# Mutating an antibody Fv against acylphosphatase

The target, an acylphosphatase from Alphaproteobacteria: MTNTEIKTYRLIIKGKVQNVGFRHWFSDLAISLGLNGYVQNKQSKDEVEAIVQGDMQSILSITEKSKTGPHLALVEGVIPSNIISNVKYSGFIVKYENN

The starting heavy (HC) and light (LC) chains, each numbered sequentially: VH: EVQLVQSGAEVKKPGESLKISCKGSGYDITNLYIGWVRQMPGKGLEWMGLIDPEEGATEYSPSFQGQVTISADKSITTAYLQWSSLKASDTAMYYCAREKIYYDDDFDSWGQGTLVTVSS VL: DIVMTQTPLSSPVTLGQPASISCRSSQSFSGDAFLRFLSWLQQRPGQPPRLLIYEASKRASGVPDRFSGSGAGTDFTLKISRVEAEDVGVYYCMQNLDYPTTFGGGTKVEIK

In silico complex, binder last:
Amino acid sequence: MTNTEIKTYRLIIKGKVQNVGFRHWFSDLAISLGLNGYVQNKQSKDEVEAIVQGDMQSILSITEKSKTGPHLALVEGVIPSNIISNVKYSGFIVKYENN
Amino acid sequence: EVQLVQSGAEVKKPGESLKISCKGSGYDITNLYIGWVRQMPGKGLEWMGLIDPEEGATEYSPSFQGQVTISADKSITTAYLQWSSLKASDTAMYYCAREKIYYDDDFDSWGQGTLVTVSS
Amino acid sequence: DIVMTQTPLSSPVTLGQPASISCRSSQSFSGDAFLRFLSWLQQRPGQPPRLLIYEASKRASGVPDRFSGSGAGTDFTLKISRVEAEDVGVYYCMQNLDYPTTFGGGTKVEIK
Repeated sequence: MTNTEIKTYRLIIKGKVQNVGFRHWFSDLAISLGLNGYVQNKQSKDEVEAIVQGDMQSILSITEKSKTGPHLALVEGVIPSNIISNVKYSGFIVKYENN
Repeated sequence: EVQLVQSGAEVKKPGESLKISCKGSGYDITNLYIGWVRQMPGKGLEWMGLIDPEEGATEYSPSFQGQVTISADKSITTAYLQWSSLKASDTAMYYCAREKIYYDDDFDSWGQGTLVTVSS
Repeated sequence: DIVMTQTPLSSPVTLGQPASISCRSSQSFSGDAFLRFLSWLQQRPGQPPRLLIYEASKRASGVPDRFSGSGAGTDFTLKISRVEAEDVGVYYCMQNLDYPTTFGGGTKVEIK
């Protein structure tokens, strides 16, 4: 078994995903999986963006669970991207847009 | 249309340094990575690493970590692959390729290749 | 590192006959969302590689419909329904699910 390597993924979650409790649901799940990063609403009203940093198994898990989301969400798609980053995140943050 | 144009073929001796380039045109660097791929004569493809030209972040294959340097100059949309001391085993074709971060068509644009020959 | 294992290594084919190339991954692409990280490349003799199939099954721009990709999990297939002379070359599967990016060993398609 290899040591845990830290990976960084971007997730774009599409659908009825804003104003349905998605970001707090996502944050709670990320924290429980030991993932760092953030989640925020996108300018597009049908998109949420998350950056998740941690072990690959936890990233796979949160990606799969995001296909359903919280009770009021209607998720139409989850698009993961494997990214490289110089940033090391500490904790998981819900970001709020001023727009 | 995206194009990646690489610097020309190189003939070098062991111990010499070398920096080859991959210049892009017709693309926005904010949503892509540039990767480098080695192909030794008669062999398959080997991923060497990649760079985010906007942020400067890099990822190297373990086989190439410490053997080469990948860098970029976003002001001229150019990525570089550099050796401080070439070996005869570095003789190969080197390709750059574009990787989109958001959507489809990963590695959808490849440079024409740069042949590097290292011999005494 | 994710190991991509291609078979066969060589596929000599009579013109007009089908060819089938298999790629097996050491890591499952679990879930449809992760199929985006599986691609097929074509390298004709003396040319750089070019993207043939992306997202496991989608043809890249300009790729004829005789090429098709399929698969899920750990098992992926590239098919050429009717091989033409221009299809001679080496075909690679590729993953960028987890860095380092890795390629299959390649399959040489040639006319017999």

All structures and binding changes here are computed predictions, not observations.

## Step 1

The way I read the prediction, LC A33I with LC F37Y is a loss for binding. In CDR-L1, LC Ala33 rests on target Pro80, whereas isoleucine reaches the target helix at Thr63 and Lys67. The new tyrosine keeps target Tyr9 and hydrogen-bonds to the Pro80 backbone, but gives up packing on Pro80 and Ser81. LC Phe34 also leaves that proline, so I suspect lost nonpolar contact outweighs the new bond.

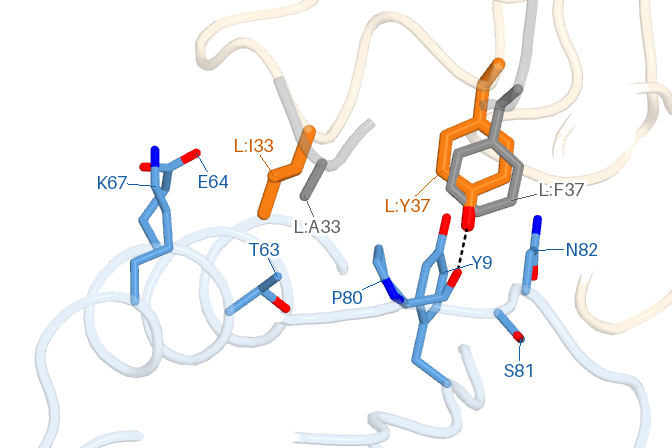
LC F37Y and A33I, old side chains gray and new ones orange, with target Tyr9, Thr63, Lys67 and Pro80 in blue. Each close-up shows one of several predicted models, with close polar atoms joined by dashes; only those that persist from model to model count as bonds in the text.

## Step 2

The LC D32S, F37L and L97I variant is predicted to engage the target less strongly than the incumbent, still the starting design. The serine hydrogen-bonds to target Lys67, but LC Leu37 only grazes target Pro80. In CDR-L3, LC Ile97 keeps its backbone bonds while losing target Met56. LC Arg36 and LC Asn96 lose their hydrogen bonds too, suggesting the disturbance spreads.

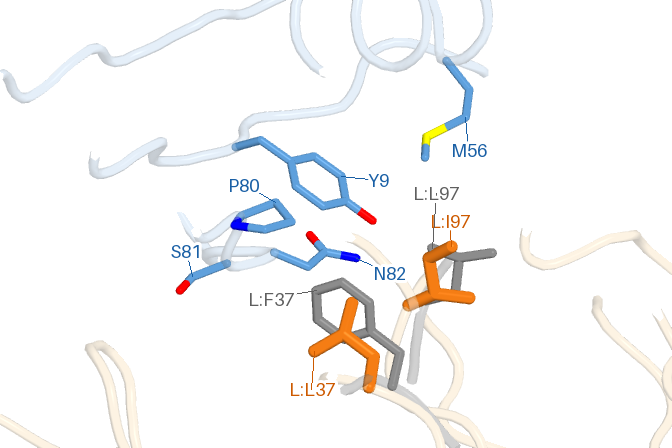
LC L97I and F37L near target Tyr9, Met56 and Pro80.

## Step 3

Modeling suggests that with LC A33I, F34L and F37A the binder loses much of its affinity. The isoleucine touches target Leu60 and Pro80, but neither phenylalanine replacement holds a steady contact. Those rings cover target Tyr9, Leu60, Thr63 and Pro80, a patch spanning helix and strands that smaller side chains probably cannot fill.

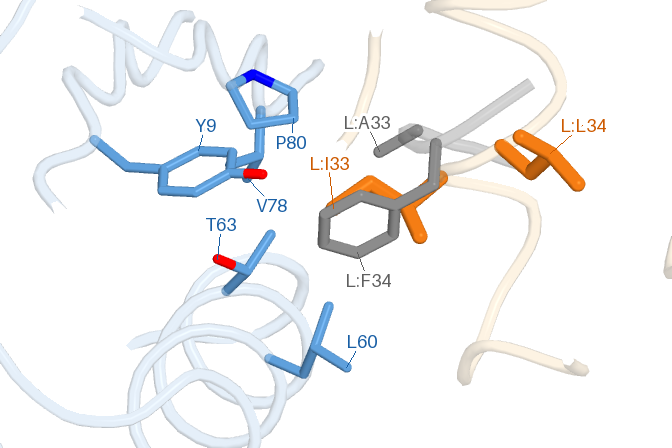
LC A33I and F34L near target Leu60, Thr63 and Pro80.

## Step 4

As I see it, HC I101W with LC Y99L is a predicted setback for binding. In CDR-H3, tryptophan preserves the backbone bond to target Ser81. The visible change is in CDR-L3, where LC Tyr99 lies against target Asn82 and Ile84 and hydrogen-bonds to the Asn82 backbone. Leucine, shorter and without a hydroxyl, merely brushes them, making it the likelier cause.

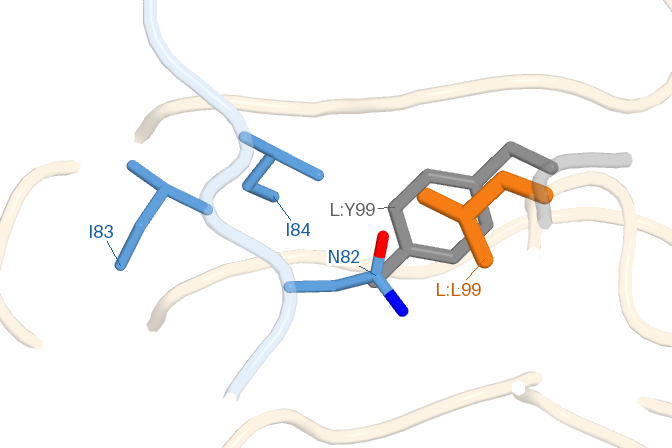
LC Y99L beside target Asn82, Ile83 and Ile84.

## Step 5

The HC D52Q and LC L97Y variant is computed to bind more weakly than the incumbent. The CDR-H2 glutamine touches target Ile84, as aspartate does. The tyrosine retains leucine's backbone bonds to target Tyr9 and Asn82 and its packing on Met56, and adds Leu60. The contacts do not explain this loss.

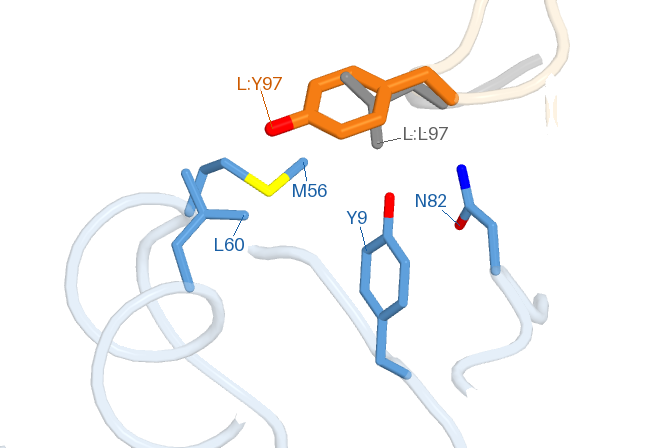
LC L97Y among target Tyr9, Met56, Leu60 and Asn82.

## Step 6

Modeling suggests that upon HC I101V and LC S30G the binder gains affinity, and this becomes the incumbent. Valine keeps the backbone bond to target Ser81, while glycine gives up only a faint touch on target Leu60. Glycine might let CDR-L1 settle more comfortably, but no new contact appears, and I cannot separate the two mutations.

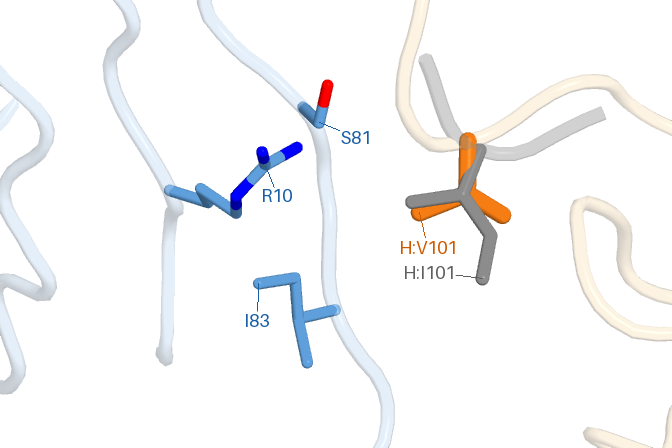
HC I101V near target Arg10, Ser81 and Ile83.

## Step 7

To my eye, HC Y103D and D106S with LC A33T and N96T are a predicted gain for binding, and all four are carried forward. LC Thr33 sits on target Pro80 like the alanine before it, and LC Thr96 maintains the backbone bond to target Asn82. Neither CDR-H3 position steadily touches the target, before or after, so the benefit may be indirect.

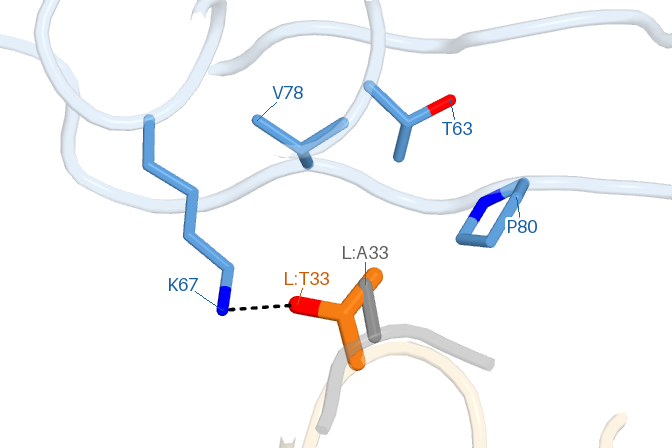
LC A33T near target Thr63, Lys67, Val78 and Pro80.

## Step 8

The LC R36L and L97M variant is expected to hold the target far less strongly than the incumbent. Leucine still touches target Pro80 but cannot donate arginine's side-chain hydrogen bond to its backbone. Methionine trades target Met56 for Leu60. The pose shifts, and despite some new contacts, LC Thr33 leaves target Pro80 and LC Phe34 leaves target Leu60 and Thr63. The arginine may help hold CDR-L1 in register.

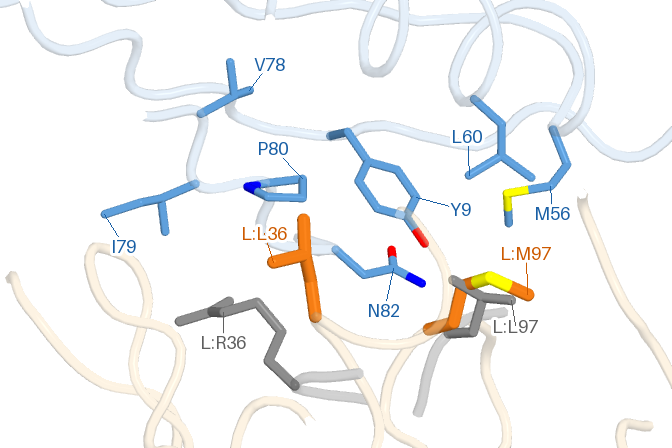
LC L97M and R36L with target Met56, Leu60 and Pro80.

## Step 9

In the model, HC Y33V and A57I with LC F34N cost the binder a great deal of affinity. HC Tyr33, in CDR-H1, lies against target Ile83 and Ile84 and hydrogen-bonds to the Ile84 backbone; valine does none of this. Polar LC Asn34 only skims the helix face and proline that phenylalanine covers. HC Ile57 keeps target Ile84 but not Ser85. I suspect the missing rings matter most.

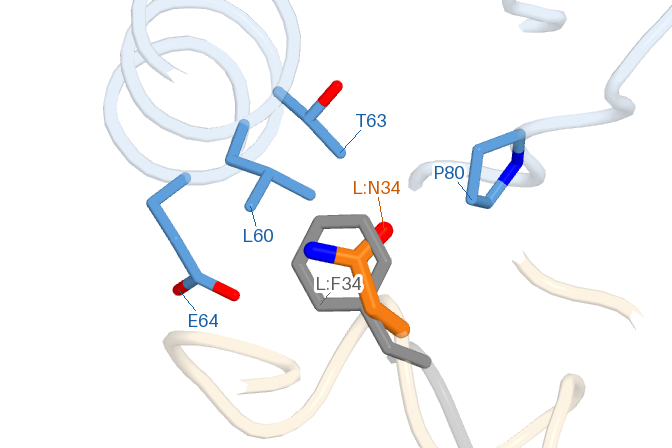
LC F34N facing target Leu60, Thr63, Glu64 and Pro80.

## Step 10

I read HC S106D with LC G30S and L38I as a loss in predicted binding. The first two restore starting residues, and none of these positions makes steady target contact in either form. Yet LC Phe34 loses target Pro80, LC Phe37 loses target Tyr9, and LC Thr96 loses its bond to target Asn82. Residues outside the interface apparently help position those within it.

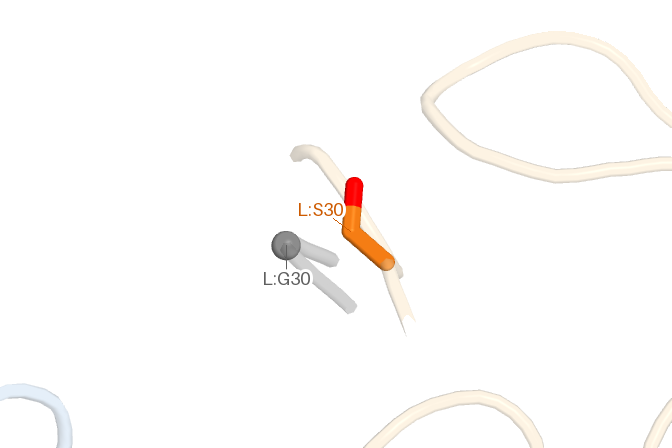
LC G30S, with no target residue close enough to draw.

## Step 11

The variant carrying HC I29L, HC V101I and LC F37L is predicted to engage far more weakly than the incumbent. HC residue 29 stays out of contact, and HC Ile101 retains the bond to target Ser81. LC Leu37 keeps target Tyr9 but loses Pro80, while CDR-L3 backbone bonds from LC Thr96 to target Asn82 and LC Tyr99 to target Lys7 disappear. As in step 2, leucine seems a poor substitute for the flat ring.

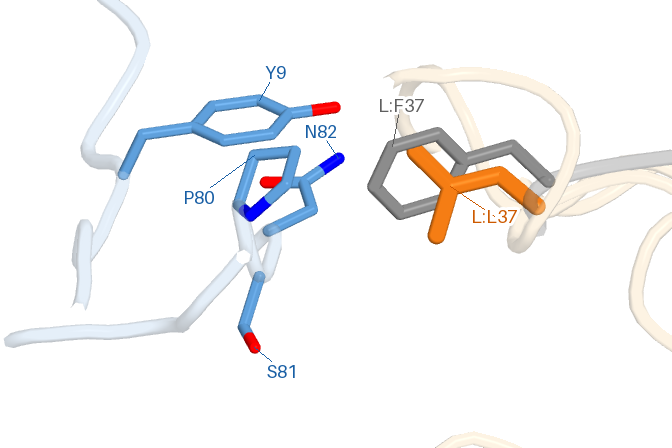
LC F37L near target Tyr9, Pro80, Ser81 and Asn82.

## Step 12

Modeling suggests that with HC V101W and LC G31Y, T96V and Y99W, affinity falls sharply. HC Trp101 adds packing on target Arg10 and Ile83, and LC Tyr31 finds no steady partner. LC Trp99 covers target Asn82 through Ile84 but lacks tyrosine's hydrogen bonds, and LC Val96 and LC Leu97 lose theirs to target Asn82. Extra bulk seems not to compensate for that polar network.

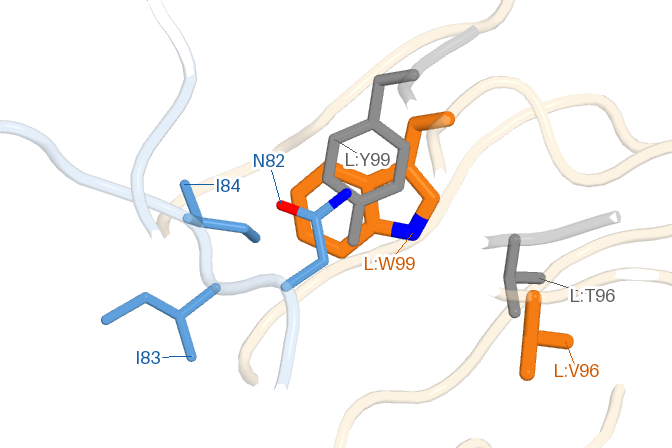
LC Y99W and T96V beside target Asn82, Ile83 and Ile84.

## Step 13

The way I see it, LC R36L, F37L and Y99N together are a large predicted loss for binding. The pose is too uncertain to interpret. I can only note that the replaced side chains all grip the target strand at Pro80 or Asn82 in the incumbent.

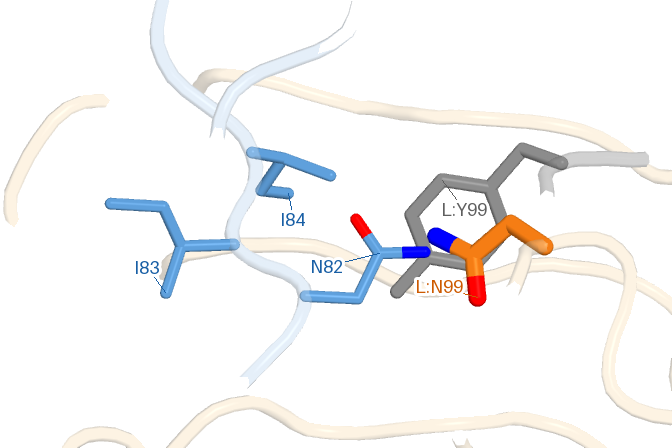
LC Y99N with target Asn82, Ile83 and Ile84.

## Step 14

The HC T30A, HC E99Q and LC T101V variant is computed to engage more strongly than the incumbent and replaces it. None of these residues, in CDR-H1, H3 and L3 respectively, steadily touches the target before or after, and HC Asp52 actually loses target Ile84. Removing the glutamate's charge or adjusting loop support could help, but the contacts leave the gain unexplained.

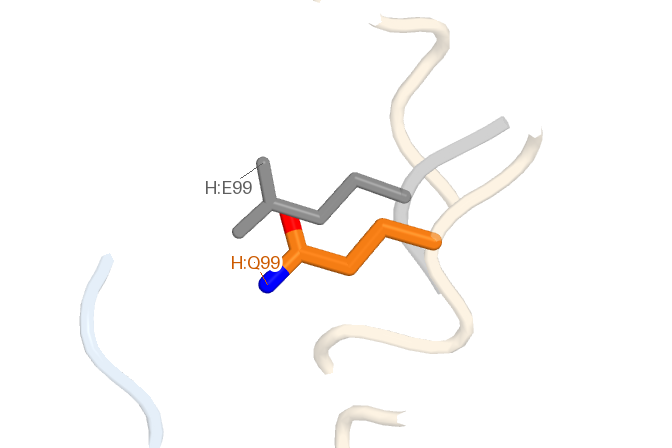
HC E99Q, with no target residue within drawing range.

## Step 15

Modeling indicates that upon LC T33P, F37L and T96N the binder loses affinity. Proline keeps target Pro80 and adds Lys67, and asparagine preserves the backbone bond to target Asn82. LC Leu37 again holds target Tyr9 without Pro80, my main suspect. CDR-H3 also rearranges, with HC Asp105 replacing HC Val101 as the hydrogen-bond partner of target Ser81.

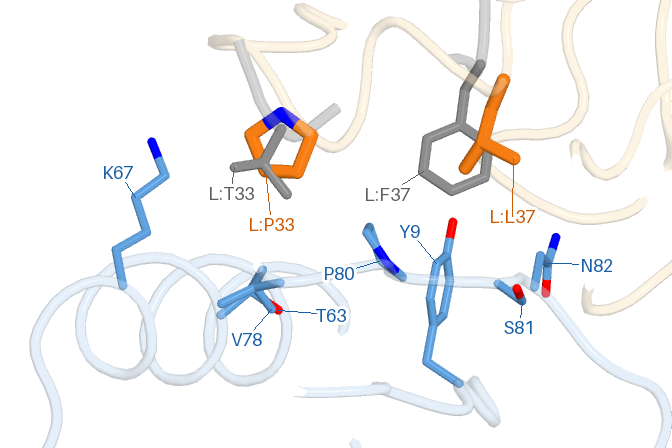
LC T33P and F37L near target Tyr9, Lys67 and Pro80.

## Step 16

I take HC Y33V with LC F37S to be a heavy loss in predicted binding. Neither small side chain makes steady contact, so the rings' hold on target Ile83 and Ile84, and on Tyr9 and Pro80, is gone. HC Leu50 picks up target Ile84 and LC Phe34 picks up target Tyr9, apparently too little to compensate.

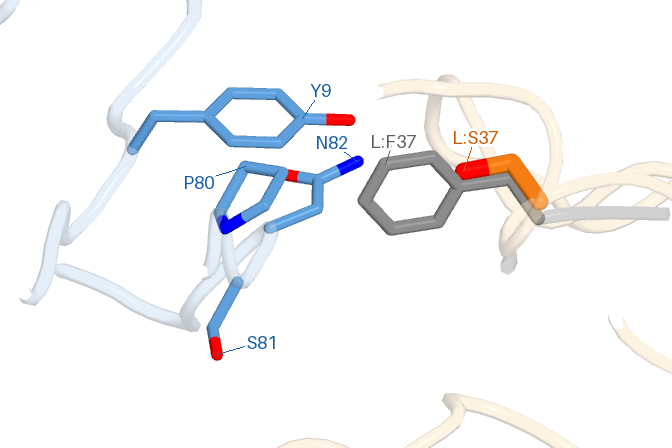
LC F37S near target Tyr9, Pro80, Ser81 and Asn82.

## Step 17

The HC Y33L and LC Y99F variant is predicted to bind far less strongly than the incumbent. Much of the packing survives: leucine keeps target Ile84, though not Ile83, and phenylalanine keeps target Asn82 and Ile84. Both lose their hydrogen bonds to the target backbone, which suggests that the tyrosine hydroxyls matter, although their separate shares are unknown.

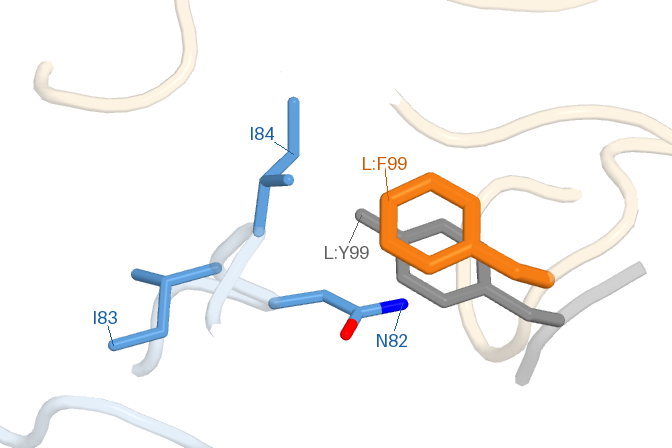
LC Y99F beside target Asn82, Ile83 and Ile84.

## Step 18

Modeling suggests that with HC L50V and LC T33E and R36W, affinity drops. Valine makes firmer contact with target Ile84. Glutamate keeps target Pro80 and forms a salt bridge with Lys67, but nearby Glu64 probably repels it. Tryptophan rests on target Ile79, giving up arginine's packing and hydrogen bond at Pro80.

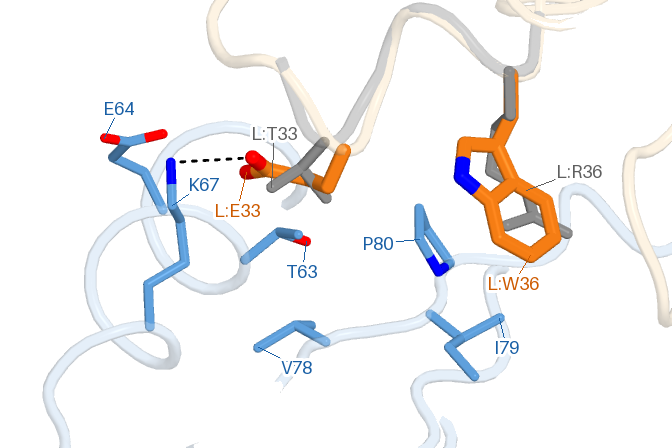
LC T33E and R36W with target Glu64, Lys67, Ile79 and Pro80.

## The final design and what the target favors

The best design is the incumbent from step 14: VH: EVQLVQSGAEVKKPGESLKISCKGSGYDIANLYIGWVRQMPGKGLEWMGLIDPEEGATEYSPSFQGQVTISADKSITTAYLQWSSLKASDTAMYYCARQKVYDDDSFDSWGQGTLVTVSS VL: DIVMTQTPLSSPVTLGQPASISCRSSQSFGGDTFLRFLSWLQQRPGQPPRLLIYEASKRASGVPDRFSGSGAGTDFTLKISRVEAEDVGVYYCMQTLDYPVTFGGGTKVEIK

It carries HC T30A, E99Q, I101V, Y103D and D106S, with LC S30G, A33T, N96T and T101V. Its predicted binding is far better than the starting design's, and its interface is modeled with confidence.

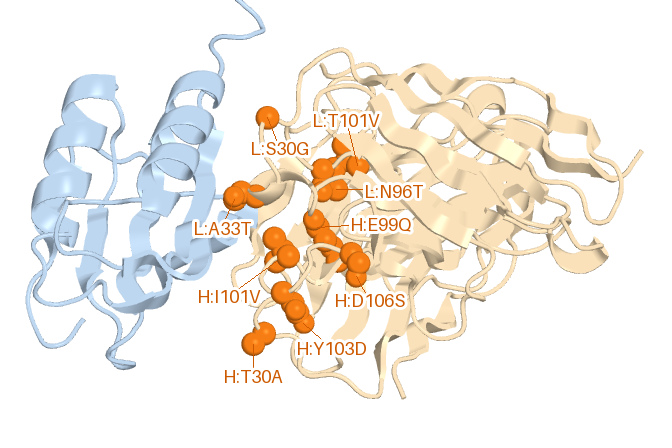
The final complex, target pale blue and binder pale orange, with side chains that differ from the start as orange spheres.

The predictions favor a binder that covers the target from Pro80 to Ile84 while hydrogen-bonding to its backbone. That means tyrosines at HC 33 and LC 99, supplying both ring and hydroxyl, and arginine at LC 36 as a donor to target Pro80. Phenylalanines at LC 34 and 37 suit the largely nonpolar patch around target Tyr9, Leu60 and Pro80. Leucine is preferred at LC 97, against target Met56, and LC Asp98, never varied, pairs with target Lys7. HC 101 and LC 96 bond through their backbones, and the favored designs carry compact side chains there.

Since every step combines mutations, these assignments are inferences. The predictions disfavor shrinking the aromatic anchors, removing their hydroxyls, or trading hydrogen bonds to the target backbone for bulk or for a salt bridge beside a like charge. They favor keeping those anchors while making modest changes at the contact surface and varying the loop residues around it.